# Side-chain substitutions in a minibinder against a GatB/YqeY domain protein

The target was a bacterial GatB/YqeY domain-containing protein.

Target sequence: MSDLKAKLLEDMKKAMKAKDKERLSVIRMTRSEIKNKEIDSGEALDDQGIIAVIAKQVKQVKDSLADFEKAGKQEVMDKLYREIEILEEYLPEQMSEEEIDKLVDQTIDQVNAANMSDMGKVMGAIMPKIKGKADGSLVSAKVKAKLSN

Starting binder sequence: MPSPESKARILRIGRELAHKLPELREAARELVADGSDEGLIILAEGLREIERYARGEPPDIDALVDLASRLSDDEAMFLFEAWRLVKADREARQ

In silico complex, binder last:
Amino acid sequence: MSDLKAKLLEDMKKAMKAKDKERLSVIRMTRSEIKNKEIDSGEALDDQGIIAVIAKQVKQVKDSLADFEKAGKQEVMDKLYREIEILEEYLPEQMSEEEIDKLVDQTIDQVNAANMSDMGKVMGAIMPKIKGKADGSLVSAKVKAKLSN
Amino acid sequence: MPSPESKARILRIGRELAHKLPELREAARELVADGSDEGLIILAEGLREIERYARGEPPDIDALVDLASRLSDDEAMFLFEAWRLVKADREARQ
């Protein structure tokens, strides 16, 4: 069993004992998605695979928050921000926008990218460096903005 | 005056999504038991939109946002939870 999978199981048991409904709900949902991925692939996920599942869940919650932001339901939004905080406890430290900008600039320079025809080359070089640490859609948008003239 | 169909939809969605988020089964029962007639009608309409999305139709986010703004916090939370779970499920199957 991977270290992260074992931590999720332990944290689920602790949340049950503490009657922490919000944390329990988040962990149960994460464990369900890990199981689905393992069924689809036919093999157990390692820590990197589990990080990918959790990072995708964070992105999905953030995207859904953006969908409903104009509804004005602040208490609902606060609960979902708490969910993101719980999920992010399992992820590596997230890159700041400044760190992302620097990495994008460095990667563009490293592959000698000049315009949008180089987008694939830049993305191929940068994606391994940001896995689990930054939103790939945000990074893609920043690369596109810098390659567009 | 929510119709029996509106209450049934709320209860069905709670049951169907309970495998991902067990709390939704109980939340649906509480909303039907304690919710205002107007709130249940609006919630059921929002869930109907989510069911269309689940079947492959494009999402009507503006309609969902408008309906959510007219719901209590508990009703809006249920609608939002249903939306994000169905959205995640559809995206995972693509």

All structures and outcomes described here were predicted computationally, and none was tested by experiment.

## 1. Positions 23 and 92

Two binder substitutions, E to D at position 23 and A to E at position 92, were together predicted to strengthen binding. In helix 2, E23 had rested against target S25, whereas the shorter D23 hydrogen-bonded to it and formed a salt bridge with target R28. In helix 5, A92 had lacked a steady partner, but E92 paired with target K37 and K56, despite lying near the target's acidic E33.

Both new carboxylates found positive charges, so either could explain the gain. This design became the template, the best so far and the basis for further substitutions.

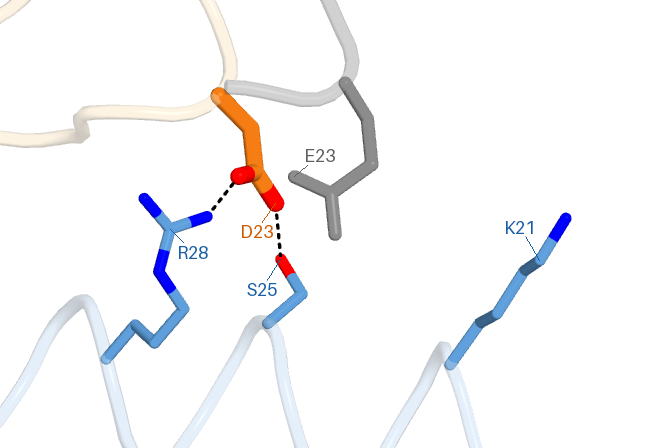
E to D at position 23, with the old side chain in gray, the new one in orange, and target K21, S25 and R28 in blue. Throughout, dashed lines are the polar contacts of just the one model drawn; only those that persist from model to model count as bonds in the text.

## 2. Position 21

With L to R at position 21, computed binding went down. Both side chains at this loop position lay against target M29, but the binder's nearby H19 lost backbone hydrogen bonds to target S32 and N36, and its P22 left S32. Leucine probably suited the nonpolar methionine better than a charged side chain did, and it stayed in the template.

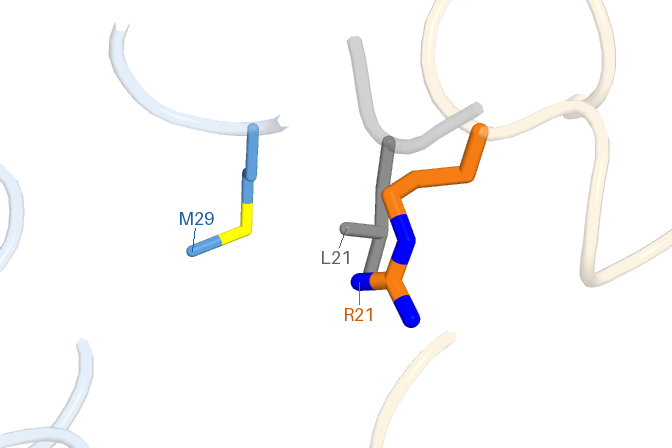
L to R at position 21, beside target M29.

## 3. Position 81

The design with E to R at position 81 ranked better. In helix 5, E81 had placed a negative charge near target E83, and R81 turned that likely repulsion into a salt bridge. Binder R84 gave up its own bridge to E83 and settled against target Q60 and S64. R81 joined D23 and E92 in the template.

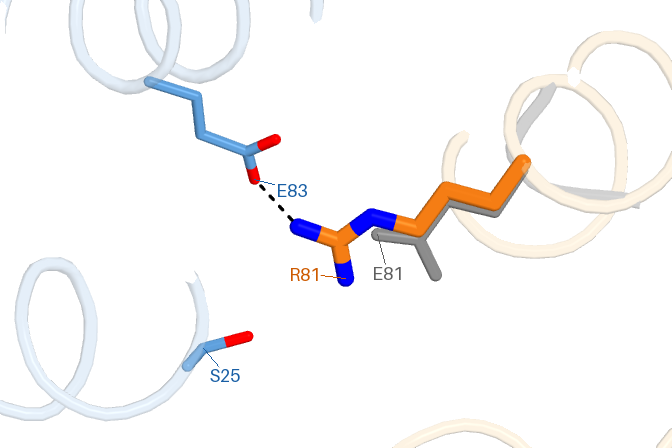
E to R at position 81, with target S25 and E83.

## 4. Position 77

M to W at position 77 was predicted to weaken binding and was not kept. From helix 5, tryptophan touched target V76, K79 and L80, just as methionine had. Elsewhere, however, binder I61 came away from target D67, and binder A68 from target F68. The rigid, bulky ring may have fitted this patch only at the expense of neighboring contacts.

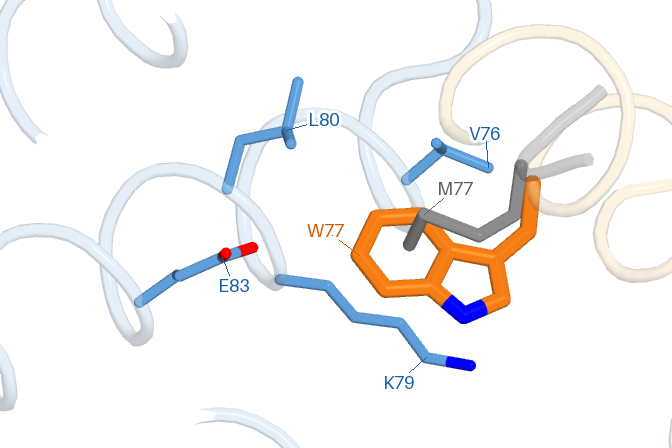
M to W at position 77, among target V76, K79, L80 and E83.

## 5. Positions 73 and 77

This step combined D to E at position 73 with M to Q at position 77, and it ranked far worse. In helix 5, D73 had formed a salt bridge with target K73, and M77 had covered the patch around target V76 and L80. The binder now shifted, bringing its E73 near the like charge of target E22, while its Q77 hydrogen-bonded to target S25 and the E22 backbone.

The new polar contacts apparently could not replace the old ones, though neither substitution could be blamed alone. The template was unchanged.

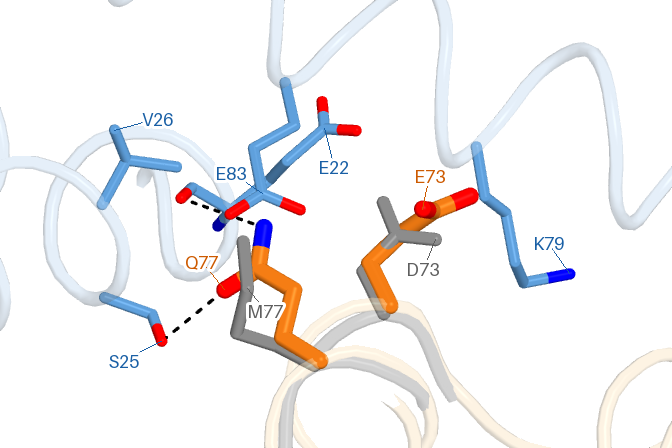
M to Q at position 77 and D to E at position 73, with the old binder laid onto the new pose near target E22, S25 and K79.

## 6. Position 9

R to L at position 9 left computed binding about the same. Neither side chain at this helix 1 position made steady contact with the target, which probably explains why losing a charge mattered so little. The template kept R9.

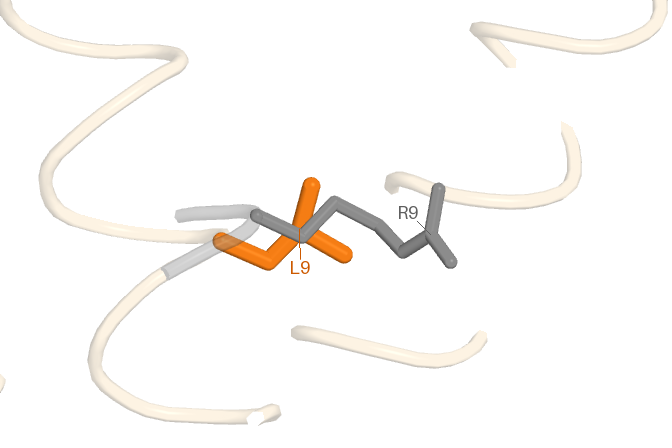
R to L at position 9, with no target residue close enough to be drawn.

## 7. Position 92

After E to D at position 92, the design ranked about level with the template, which stayed as it was. Aspartate retained the salt bridge to target K56 but lost glutamate's packing against it, suggesting that side-chain length mattered little here.

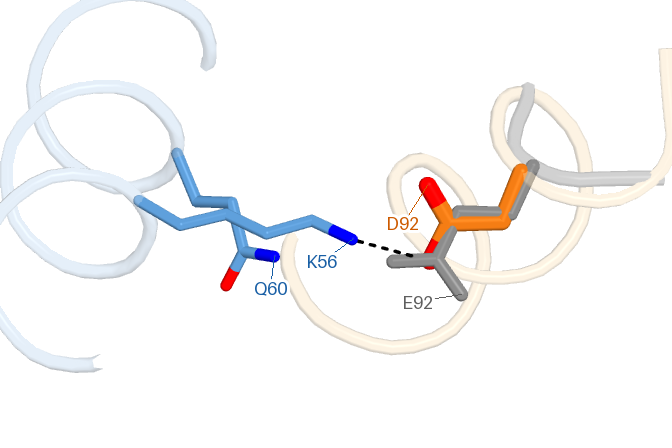
E to D at position 92, near target K56 and Q60.

## 8. Positions 20 and 84

Pairing K to D at position 20 with R to P at position 84 made little difference to predicted binding. In helix 1, D20 lost the salt bridge that K20 had made with target E33. In helix 5, P84 still met target Q60 and S64 but no longer reached V61.

Proline usually strains a helix, so this tolerance was surprising. New hydrogen bonds, including one from binder H19 to target D40, may have offset the losses. Neither substitution was carried forward.

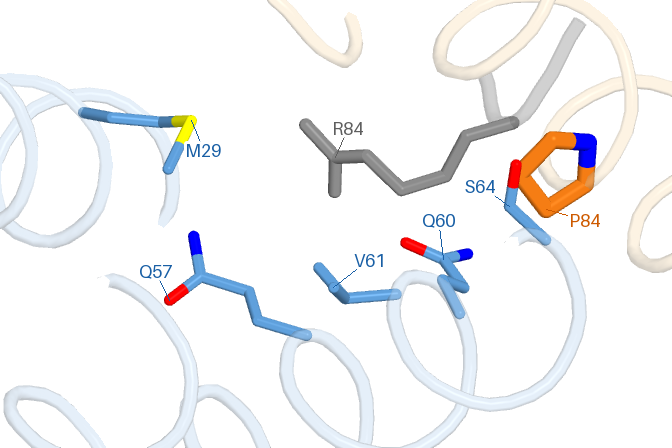
R to P at position 84, with target Q60, V61 and S64.

## 9. Position 19

Computed binding held roughly steady with H to Y at position 19, and the template kept histidine. This helix 1 residue preserved its backbone hydrogen bond to target N36 and added another to target S32, while binder I61 lost touch with target D67. Bonds involving the backbone may have depended little on which ring was attached.

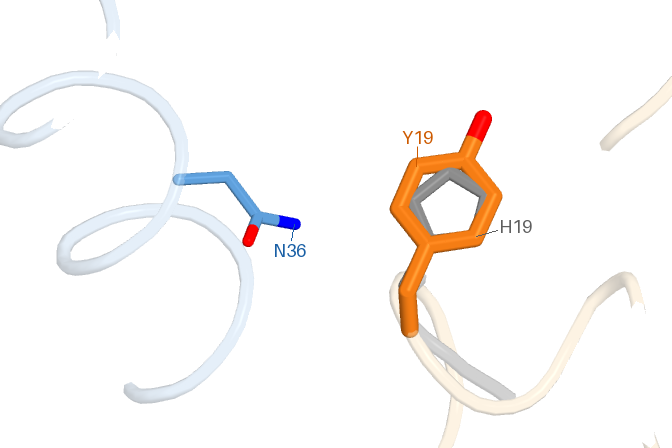
H to Y at position 19, next to target N36.

## 10. Positions 64 and 84

A design carrying L to S at position 64 and R to F at position 84 was predicted to bind far more weakly and was set aside. In helix 4, L64 had nestled against target F68, whereas the small, polar serine found no steady partner. F84 only grazed target Q60, where arginine had lain along Q60, V61 and S64. Binder W83 also lost its hydrogen bond to target D67. Poorer packing at either substituted position could have contributed.

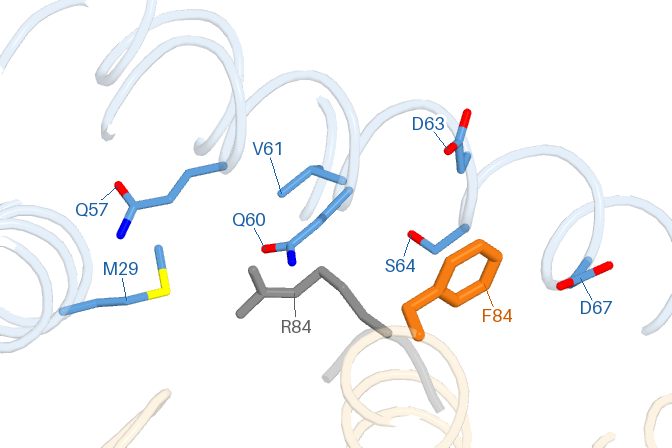
R to F at position 84, near target Q60, V61, S64 and D67.

## 11. Position 20

K to R at position 20 produced no appreciable change in rank. Arginine formed the same salt bridge with target E33 as lysine, so the two positive side chains appeared interchangeable. K20 remained in the template.

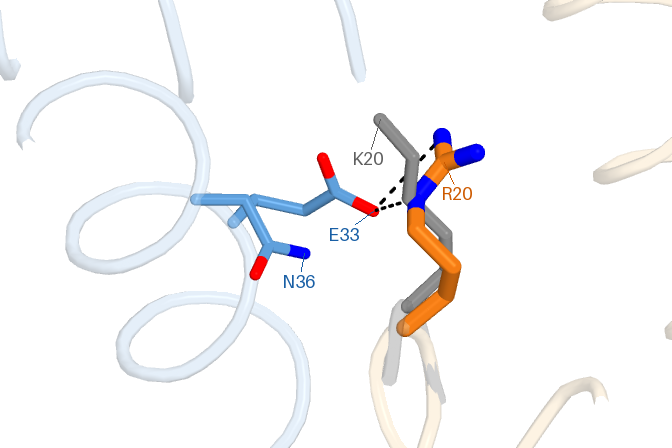
K to R at position 20, with target E33 and N36.

## 12. Position 83

W to D at position 83 sent computed binding sharply down. From helix 5, tryptophan had both hydrogen-bonded to target D67 and leaned on target F68. Aspartate still touched F68, but the hydrogen bond was gone. It offered much less nonpolar surface and brought a negative charge toward an acidic neighbor, both plausible costs. The template retained W83.

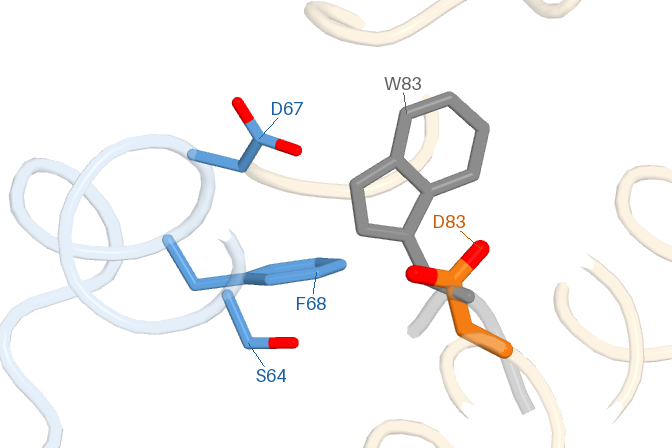
W to D at position 83, beside target S64, D67 and F68.

## 13. Positions 64 and 92

Together, L to Q at position 64 and E to D at position 92 ranked far worse, and both were dropped. Q64 lost leucine's contact with target F68, while D92 bridged to target K37 and K56, close to the target's E33. Because D92 alone had been about neutral in step 7, the polar residue at position 64 was the likelier cause.

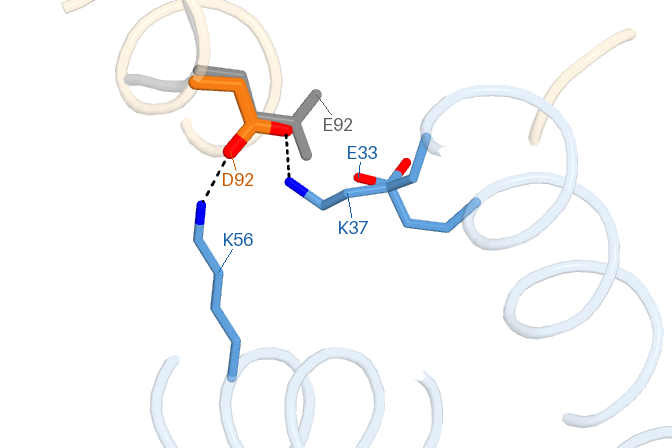
E to D at position 92, with the old binder laid onto the new pose near target E33, K37 and K56.

## 14. Positions 73 and 81

D to G at position 73, made with R to K at position 81, was predicted to weaken binding. The binder moved, and the salt bridges from these positions to target K73 and E83 disappeared. G73 only brushed target E22, and K81 turned to target S25 and M29. Keeping a positive charge at position 81 thus did not preserve its pairing, although the flexible glycine may have caused the move. The template stood.

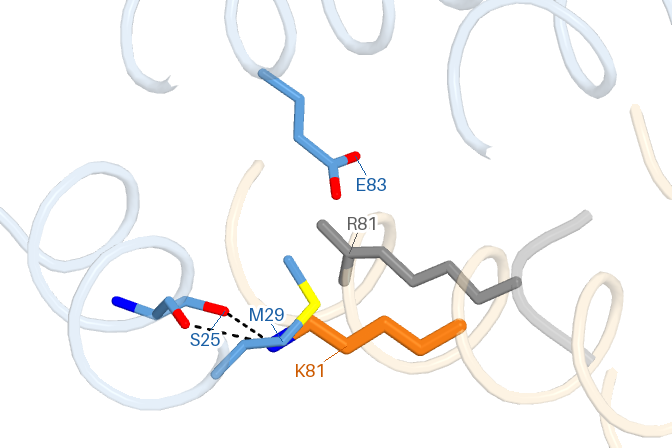
R to K at position 81, with target S25, M29 and E83.

## 15. Positions 23 and 80

With D to Q at position 23 and F to M at position 80, computed binding fell steeply. The neutral Q23 lay against target M29, giving up aspartate's bonds to target S25 and R28. In helix 5, F80 had contacted target F68 and L80; methionine kept F68 but traded L80 for the target's V76 and M77. The lost charge, the lost aromatic ring or both could have been responsible, and neither substitution was kept.

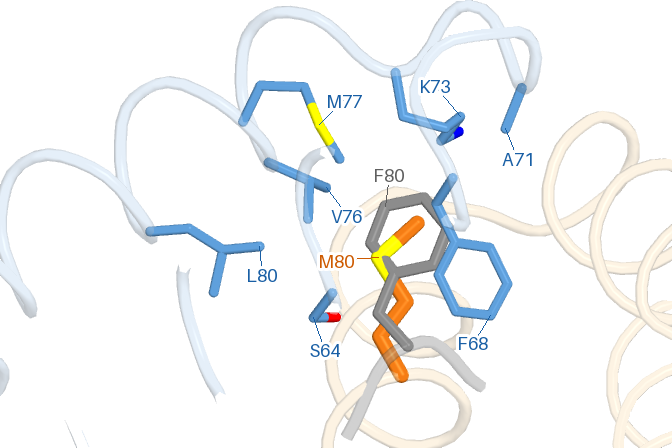
F to M at position 80, among target F68, V76, M77 and L80.

## 16. Position 79

L to D at position 79 ranked far worse than the template and was discarded. L79, in helix 5, had sat against target F68. The variant could not be placed reliably on the target, so its contacts were unknown. A reasonable inference is that a carboxylate was costly to bury in this nonpolar setting.

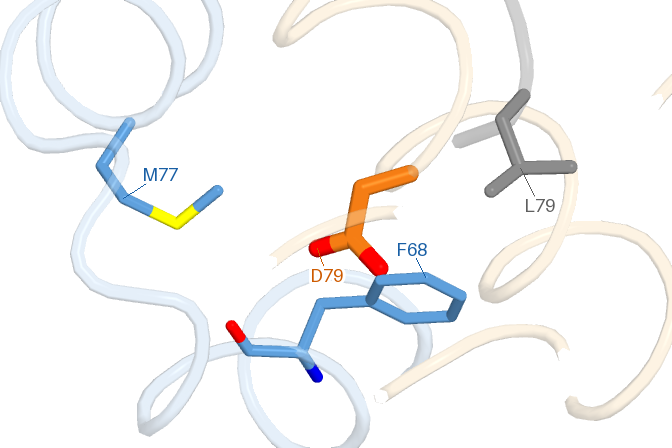
L to D at position 79, with the variant laid onto the earlier design's pose near target F68 and M77.

## 17. Positions 73 and 87

The combination of D to Y at position 73 and K to I at position 87 was predicted to bind much more weakly. Both helix 5 residues had made salt bridges, D73 with target K73 and K87 with target D67. In the altered pose, Y73 lay against target E22 and K79, and I87 hardly reached D67. The charge pairs may have helped hold the helix in register, but this step did not separate their roles. The template kept both.

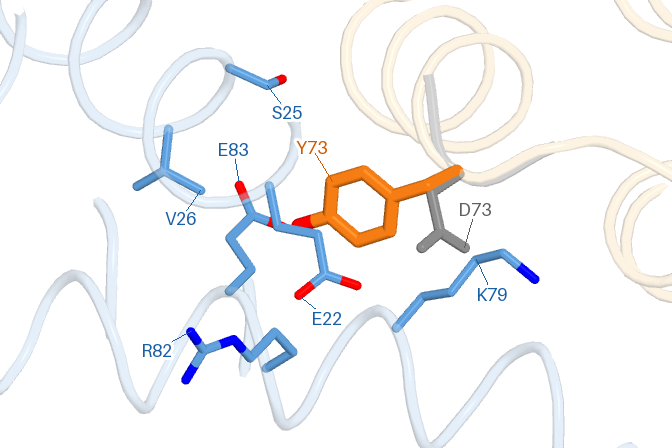
D to Y at position 73, with the old binder laid onto the new pose near target E22 and K79.

## 18. Position 64

L to E at position 64 caused a large drop in computed binding and was not adopted. Leucine's contact with target F68 gave way to a negative charge near target D67, probably adding repulsion to the lost packing. Made alone, this substitution supported what steps 10 and 13 had suggested about the value of L64.

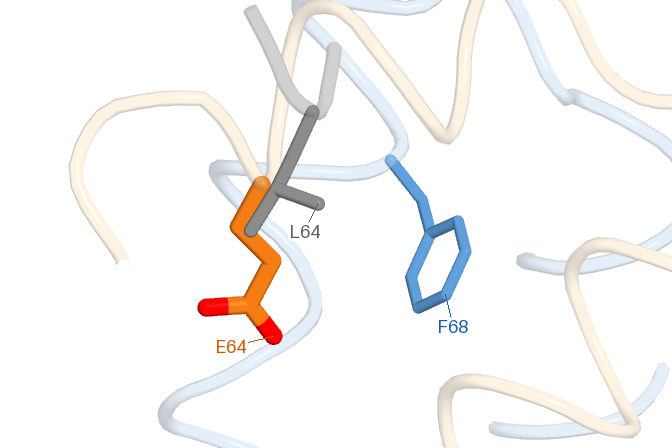
L to E at position 64, beside target F68.

## The best design and what the predictions favor

The best design was the template from step 3, which ranked far better than the start and had a confidently predicted interface. It carried E to D at position 23, E to R at position 81 and A to E at position 92.

Final binder sequence: MPSPESKARILRIGRELAHKLPDLREAARELVADGSDEGLIILAEGLREIERYARGEPPDIDALVDLASRLSDDEAMFLFRAWRLVKADREERQ

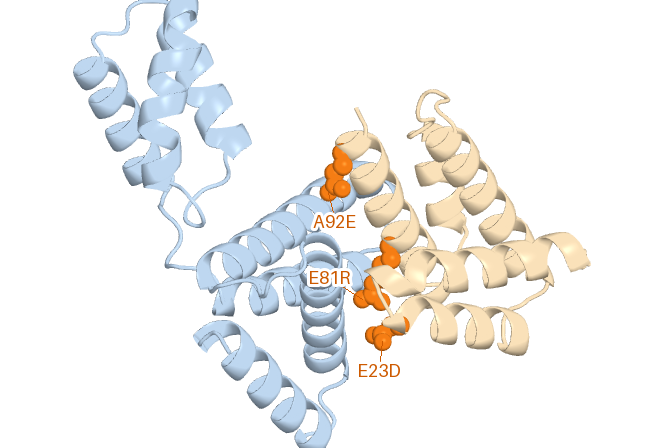
The whole final complex, with the target in pale blue, the binder in pale orange and the side chains that differ from the start as orange spheres.

The predictions favor a nonpolar cluster around target F68, supplied by binder L64, L79, F80 and W83, with W83 also hydrogen-bonding to target D67. The evidence is most direct for positions 64, 79 and 83, since F80 was never changed alone. Nearby, they favor methionine over tryptophan at position 77, against target V76 and L80, and leucine over arginine at position 21, against target M29.

Around that cluster, they favor complementary charges, most clearly arginine at position 81 facing target E83. Paired substitutions also point to aspartate at 23 for target S25 and R28, either acidic residue at 92 for target K56, aspartate at 73 for target K73, and possibly lysine at 87 for target D67. Binder positions 9, 19 and 20 tolerated the substitutions tried. By these predictions, a binder should avoid like charges facing target D67 or E83, extra bulk at position 77 and, above all, polar or acidic replacements for the side chains surrounding target F68.